The target was a cupin type-2 domain-containing protein, and the binder was a nanobody.

Target sequence: MKKVTMSSVPRTKADMSDLGSGGLMTGTQVWRQSILDPADSNNFNFAIVAFDAGSRNKFHKHSGDQILVVTEGTGIVATDDESLTVTEGDVVVIPAGENHWHGAPDSTSMAHITITVKGSQTEQTEA

Starting nanobody, numbered sequentially along the chain: QVQLQESGGGLVQPGGSLRLSCAASGTIKGFYLMGWYRQAPGKERELVASIIGPDHIHYAESVEGRFTISRDNVKNTLYLQMNSLKPEDTAMYYCRDQISGSWGQGTQVTVSS

Here is the predicted structure of the unmutated complex.
Amino acid sequence: MKKVTMSSVPRTKADMSDLGSGGLMTGTQVWRQSILDPADSNNFNFAIVAFDAGSRNKFHKHSGDQILVVTEGTGIVATDDESLTVTEGDVVVIPAGENHWHGAPDSTSMAHITITVKGSQTEQTEA
Amino acid sequence: QVQLQESGGGLVQPGGSLRLSCAASGTIKGFYLMGWYRQAPGKERELVASIIGPDHIHYAESVEGRFTISRDNVKNTLYLQMNSLKPEDTAMYYCRDQISGSWGQGTQVTVSS
Repeated sequence: MKKVTMSSVPRTKADMSDLGSGGLMTGTQVWRQSILDPADSNNFNFAIVAFDAGSRNKFHKHSGDQILVVTEGTGIVATDDESLTVTEGDVVVIPAGENHWHGAPDSTSMAHITITVKGSQTEQTEA
Repeated sequence: QVQLQESGGGLVQPGGSLRLSCAASGTIKGFYLMGWYRQAPGKERELVASIIGPDHIHYAESVEGRFTISRDNVKNTLYLQMNSLKPEDTAMYYCRDQISGSWGQGTQVTVSS
């Protein structure tokens, strides 16, 4: 078995893109912490994603379920039809195939744990 | 793509009121992550108020209690009601949709005696 202390994993910058260019992350800056390596689990990916104020991912969907656990700040998780304000301690389940985005408003930052099914494919639906 | 146009700015005395409007083209659901920003001469643009979610509105400390953000989904319009205006509120006011990244052209508010 393996233990990882999440606070000991440094945040690294994600690649950012403008709206209309093909990358997933947009706005100010998004950061990642790789908590589990690919070899640590046959079933799950586990990482932290941190959104500086004014950053988000673009609309996308996954072929497997996604769980978000908010660990810092206040953010938004949205689908085509609804928007949820989320804050520390909130858990969001995004079923496979649901078109969504998440991130931070201009007023505050947000960070969350991301758990996905290993082998899940991502389809970006916003350019 | 969303196009935004502000209106309702003008010259007002201290203690007065103004209502700003932001007309949006295209469909906006709930106006979430939309808000008002302002920029005074020689200063950086600052957030004034935004609708973050259905039950969550953010106000800058400097305007809380005096300004009210609201929306009309039928008219596709975001509003800023500004009461008890002070000379420090003098600025160009901009509407922004964070999702599309769009800004309006701005409307000038001048508070002077």

Every structure here was modeled, and every binding outcome is a prediction drawn from those models rather than a measurement.

## Variant 1

Q98H replaced a flexible amide in CDR3 with an imidazole ring. The starting nanobody, which served as the template, had no reliable placement on the target, so no contacts could be assigned to Q98. Against the template, Q98H was predicted to make a poorer binder. The variant was equally hard to place, leaving no contacts to explain the loss.

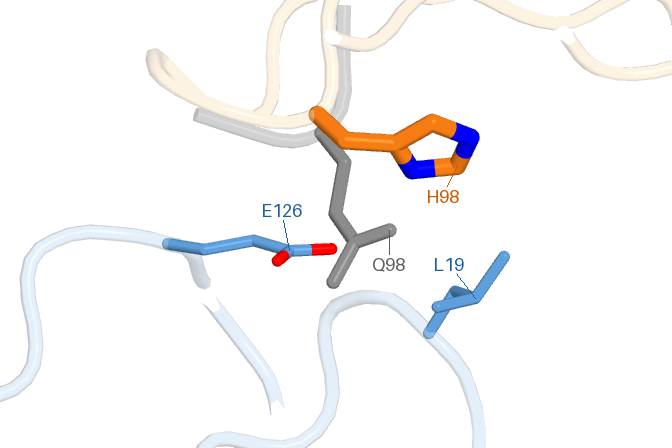
Q98H with target L19 and E126, the old binder laid onto the new pose, showing the old side chain in gray, the new one in orange and target residues in blue. Throughout, dashed lines are the polar contacts of just the one model drawn; the discussion ignores those that don't recur across predictions.

## Variant 2

L33A trimmed a CDR1 leucine, whose partners were unknown, to a methyl group. Carrying L33A, the nanobody was predicted to bind worse than the template. Its position remained uncertain. Removing hydrophobic surface may have been costly, but no interface was available to confirm this.

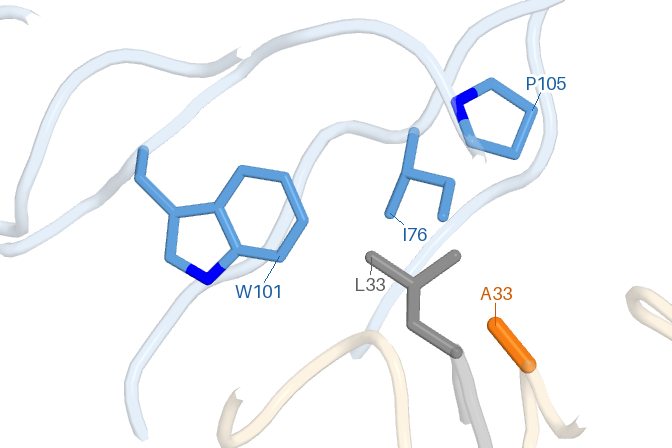
L33A with target I76, W101 and P105.

## Variant 3

I52L/R96P/I99M exchanged hydrophobic residues in CDR2 and CDR3 and replaced a CDR3 arginine with proline. None of the original residues had a defined partner. Once these edits were made, the predicted interaction was undermined, and no dependable pose emerged. Proline removes both the charge and a backbone hydrogen-bond donor, although its effect could not be separated from the other edits.

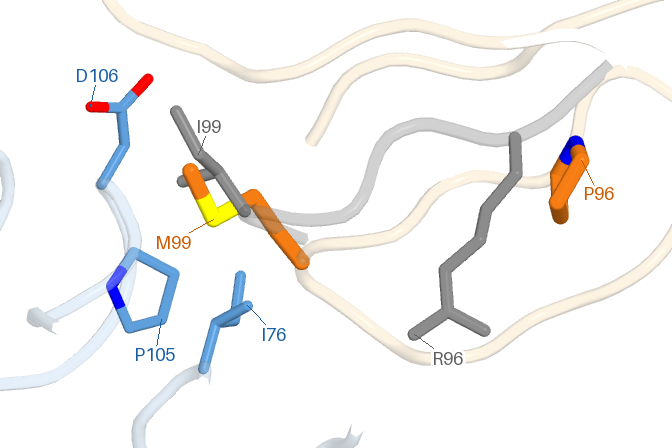
I99M and R96P with target I76, P105 and D106, the old binder laid onto the new pose.

## Variant 4

Y32W/G53F/S100A enlarged a CDR1 aromatic, added a ring to CDR2 and removed a CDR3 hydroxyl, all at positions without established contacts. Against the template, the combination was predicted to give a weaker binder. The added aromatic bulk did not settle the nanobody on any site, and no single edit could be blamed.

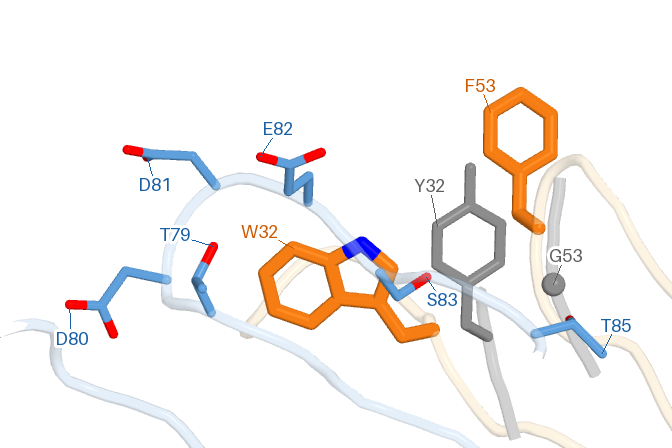
Y32W and G53F with target T79, D80, D81, E82, S83 and T85.

## Variant 5

K29Y traded a positively charged CDR1 lysine, with no known target partner, for a neutral aromatic. Carrying K29Y, the nanobody was expected to bind less well than the template. The model again failed to locate it reliably, so it was unclear whether the lost charge or the new ring mattered.

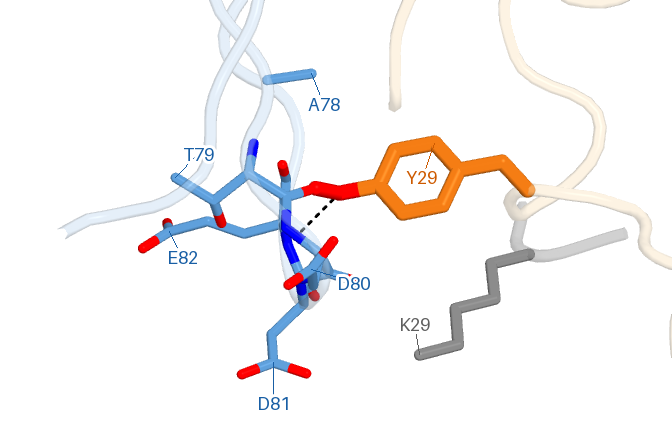
K29Y with target A78, T79, D80, D81 and E82.

## Variant 6

L33S/I52T/R96K made hydrophobic positions in CDR1 and CDR2 polar and kept a positive charge in CDR3. What the old side chains touched was unresolved. Once the edits were made, the modeled interaction was weakened, and the complex stayed ill defined. As with L33A, lost hydrophobic surface was a possible but unconfirmed cause.

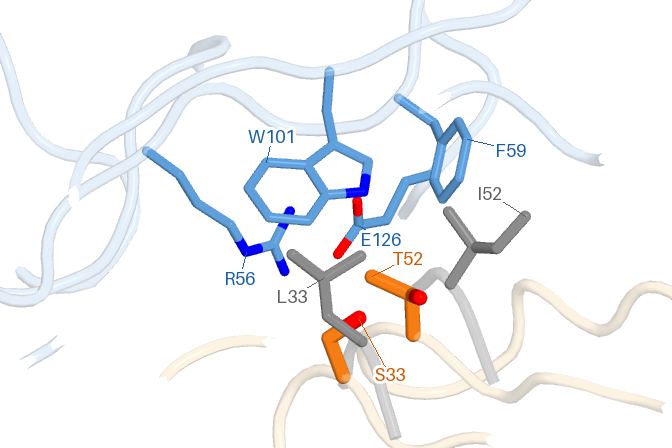
I52T and L33S with target R56, F59, W101 and E126, the old binder laid onto the new pose.

## Variant 7

G101R put a long, positively charged side chain on a CDR3 glycine that had no identifiable contacts. Against the template, G101R was predicted to leave the nanobody a poorer binder. The arginine found no partner that could be trusted, and the reason for the decline remained open.

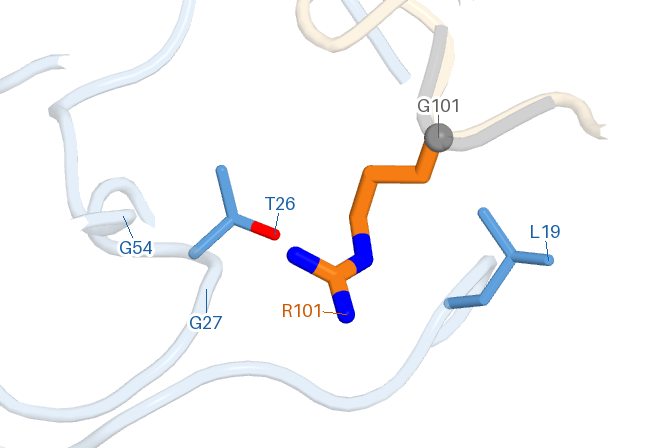
G101R with target L19, T26, G27 and G54.

## Variant 8

K29A/I52L/H58F removed a CDR1 charge, moved a side-chain branch in CDR2 and replaced a CDR2 histidine with a nonpolar ring. None of these residues had assignable contacts. Carrying the edits, the nanobody was predicted to bind worse than the template, and it still lacked a credible pose. Positions 29 and 52 had both featured in earlier setbacks, but this variant isolated neither.

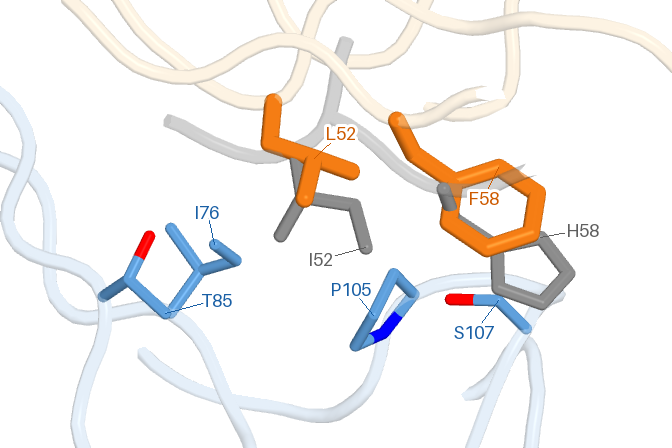
I52L and H58F with target I76, T85, P105 and S107.

## Variant 9

Y32D replaced a large CDR1 aromatic, whose contacts were undetermined, with a short acidic side chain. Once Y32D was made, the predicted interaction was strengthened, and this variant became the template.

The nanobody now took a defined position, with D32 hydrogen-bonded to S83 on a target strand. A carboxylate is a good acceptor for a serine hydroxyl, and its short reach may have allowed a closer approach than tyrosine did. The tryptophan tried here in variant 4 fit that reading, though it had come with other edits.

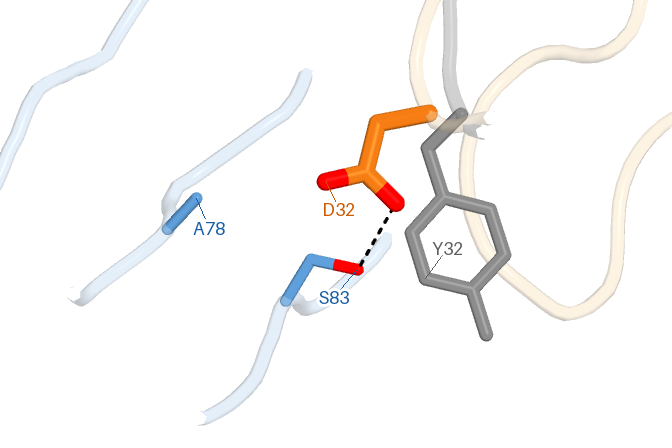
Y32D with target A78 and S83.

## Variant 10

P54T changed a CDR2 proline that rested against target S83. Against the template, P54T was predicted to make a far poorer binder. The nanobody lost its defined placement altogether. Proline restricts the backbone as well as offering a compact nonpolar surface, so it probably held CDR2 in a shape that threonine could not maintain.

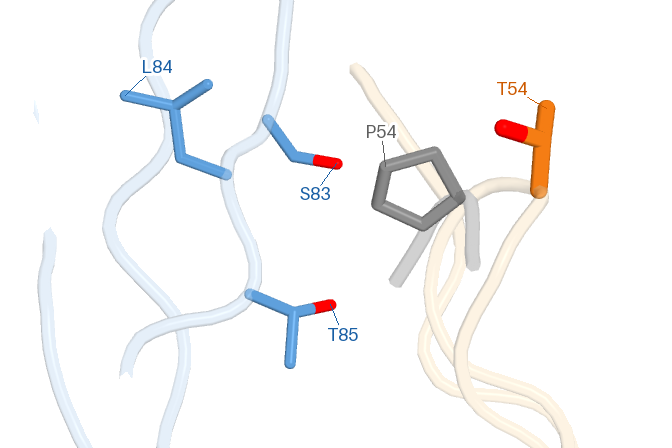
P54T with target S83, L84 and T85.

## Variant 11

D55N/H56Y/G101S altered neighboring CDR2 residues and a CDR3 glycine. D55 had formed a hydrogen bond with target T85, H56 had lain against that same threonine, and G101 had only grazed target L19. Carrying these edits, the nanobody was predicted to bind much worse than the template.

The pose could no longer be trusted. Neutralizing the aspartate and enlarging the histidine may together have disturbed the fit around target T85, although a contribution from G101S could not be excluded.

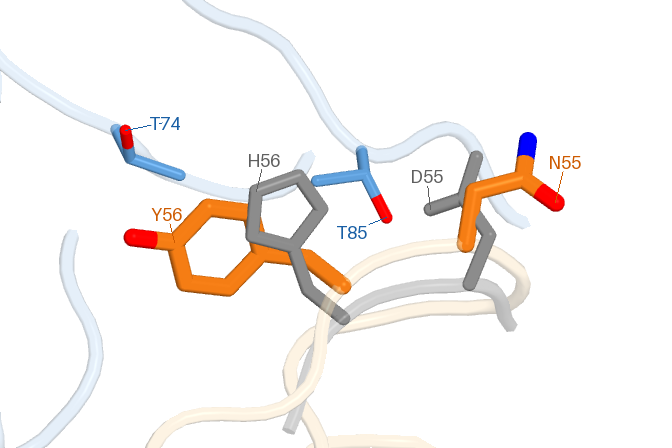
H56Y and D55N with target T74 and T85.

## Variant 12

G30R added a long, basic side chain at a CDR1 position that made no consistent target contact. Once G30R was made, the predicted interaction grew stronger, and the edit joined Y32D in the template.

R30 formed hydrogen bonds to the backbone of target T79, D80 and E82 and lay against E82. Arginine can reach across a gap and donate hydrogen bonds to backbone carbonyls, which likely gave CDR1 a new anchor. The acidic character of this target loop may also have suited the positive charge, although no salt bridge was seen.

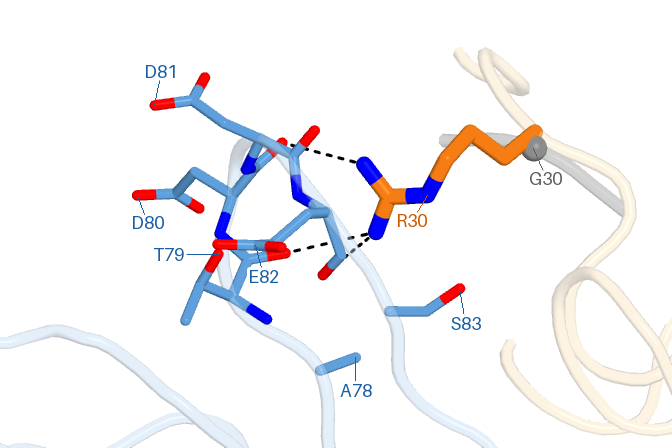
G30R with target A78, T79, D80, D81, E82 and S83.

## Variant 13

H58Y/I99V/G101N combined a larger ring in CDR2 with a shorter hydrophobic residue and a new amide in CDR3. H58 had leaned on target S107, and G101 had brushed target L19. I99 had packed against target W101 while its backbone hydrogen-bonded to target R56. Against the template, the edits were predicted to yield a better binder, and all were carried forward.

Y58, V99 and N101 kept the same partners, so the contacts did not explain the gain. A subtle improvement in fit or loop shape was possible, but no individual edit could take the credit.

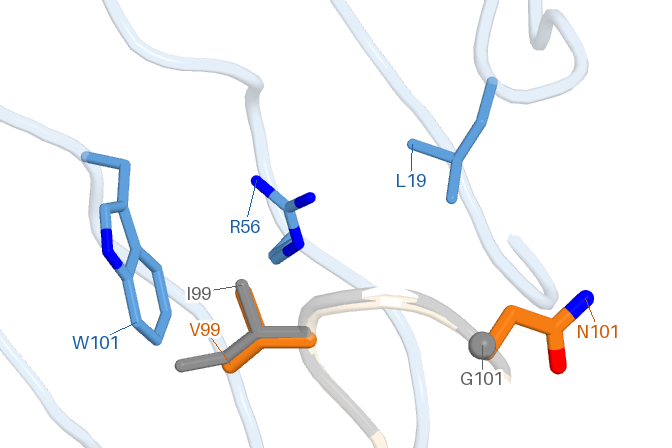
I99V and G101N with target L19, R56 and W101.

## Variant 14

L33F enlarged the CDR1 leucine that nestled against target I76, W101 and P105. Carrying L33F, the nanobody was predicted to bind far worse than the template.

F33 still touched target I76 and picked up S83, but lost W101 and P105. Elsewhere, binder R30 lost its hydrogen bond to the target E82 backbone, and binder P54 came away from target S83 and L84. The rigid ring probably did not fit the hydrophobic patch and displaced the neighboring loops. Together with the earlier decline for alanine, this suggested that leucine was close to the ideal size.

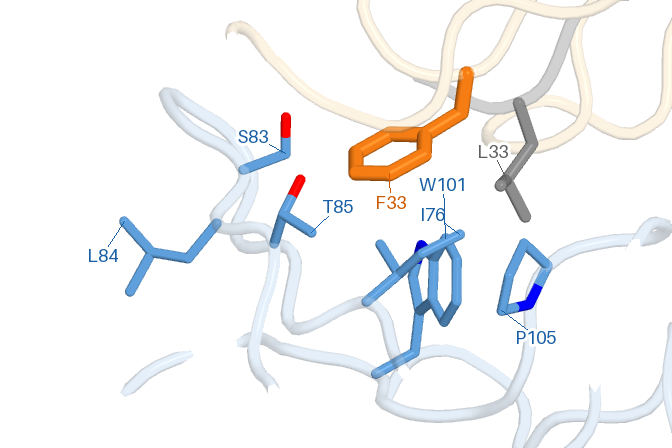
L33F with target I76, S83, L84, T85, W101 and P105.

## Variant 15

H56F swapped the CDR2 histidine lying against target T85 for a larger ring without polar atoms. Once H56F was made, the modeled interaction was undermined.

F56 only skimmed target T74 and T85, and binder D55 now bonded to T85 through its backbone instead of its side chain. The phenyl ring may have suited this polar stretch of strand less well than histidine, loosening the local fit.

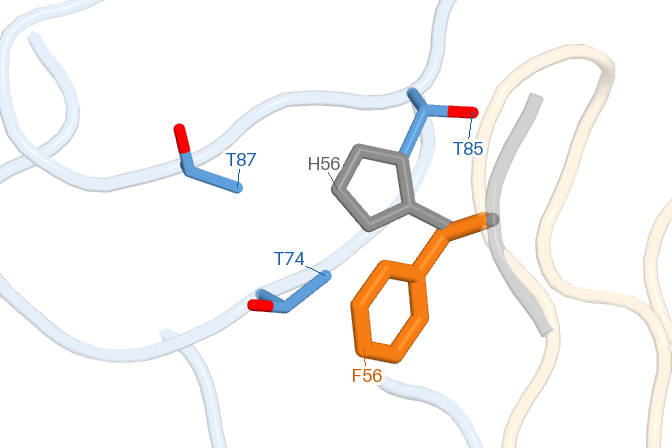
H56F with target T74, T85 and T87.

## Variant 16

F31I/H56D/Q98E changed a residue in each CDR and added negative charge. F31 had no lasting target contact, and H56 sat against target T85. Q98 hydrogen-bonded to the backbone of target A104 and D106 and packed against P105 and D106. Against the template, the edits were predicted to leave binding about the same, and they were not kept.

I31 remained out of contact, and D56 only grazed target T74 and T85. E98 kept its hydrogen bond and packing with target D106 but lost A104 and P105, and it brought its negative charge close to that of D106. Binder Y37 also stopped packing against D106.

Meanwhile, binder P54 and D55 gained packing against target T85, with D55 again switching to a backbone hydrogen bond. That packing, which had not appeared with H56F, may have offset the losses, though the individual effects were inseparable.

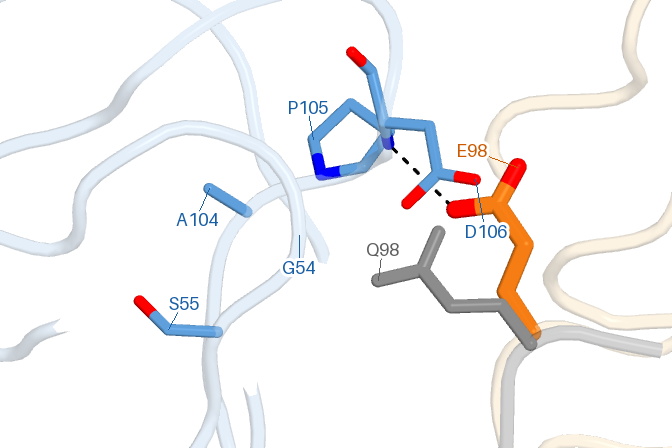
Q98E with target G54, S55, A104, P105 and D106.

## Variant 17

G53L placed a branched side chain on a CDR2 glycine that lightly touched target I76, S83 and T85. Carrying G53L, the nanobody was predicted to bind much worse than the template, and its pose became unreliable. There was probably too little room for leucine so close to the target strands, or the loop needed a backbone shape that glycine adopts more easily. The phenylalanine in variant 4 was consistent with either explanation.

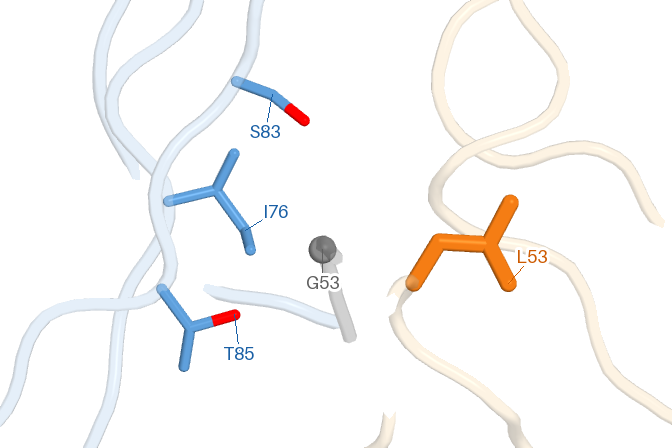
G53L with target I76, S83 and T85.

## The resulting design

The best design was variant 13, carrying G30R/Y32D/H58Y/I99V/G101N. It had a well-defined modeled interface and was predicted to bind far better than the starting nanobody.

Final sequence: QVQLQESGGGLVQPGGSLRLSCAASGTIKRFDLMGWYRQAPGKERELVASIIGPDHIYYAESVEGRFTISRDNVKNTLYLQMNSLKPEDTAMYYCRDQVSNSWGQGTQVTVSS

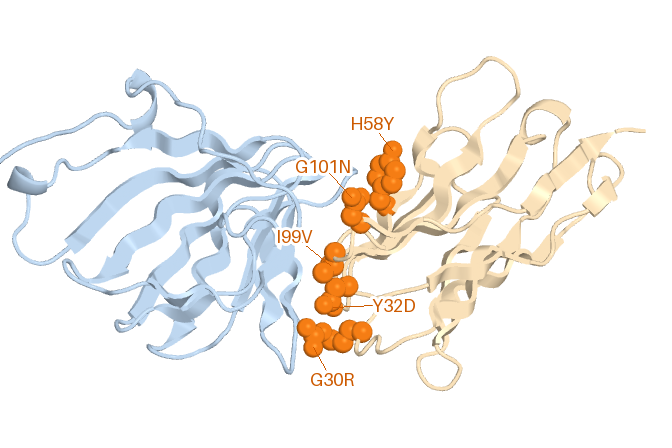
The final complex, with the target in pale blue, the binder in pale orange and the side chains that differ from the start as orange spheres.

## What the predictions favored

The predictions favored a fitted hydrophobic center. Binder L33, I52 and V99 together covered target I76, W101 and P105 with medium-sized aliphatic side chains, while the backbones of I52 and V99 hydrogen-bonded to target T85 and R56, respectively.

Polar anchors surrounded that center. In CDR1, the models favored a long hydrogen-bond donor at position 30 for the target backbone around T79 to E82, and a short acceptor at position 32 for target S83. In CDR2, they favored glycine at 53 and proline at 54, with D55 and H56 meeting target T85.

Target D106 was held by a salt bridge from binder R96, a hydrogen bond from framework Y37 and packing from framework L47. Binder Q98 bonded to the nearby target backbone, and Y58 rested on target S107. These roles came from the final model, and most were not tested singly.

The predictions argued most strongly against an aromatic at binder position 33, bulk at 53 and loss of the proline at 54. They also discouraged shrinking L33, placing phenylalanine at 56 and changing D55 and H56 together. Overall, they favored keeping the snug center intact and adding polar contacts at its edge.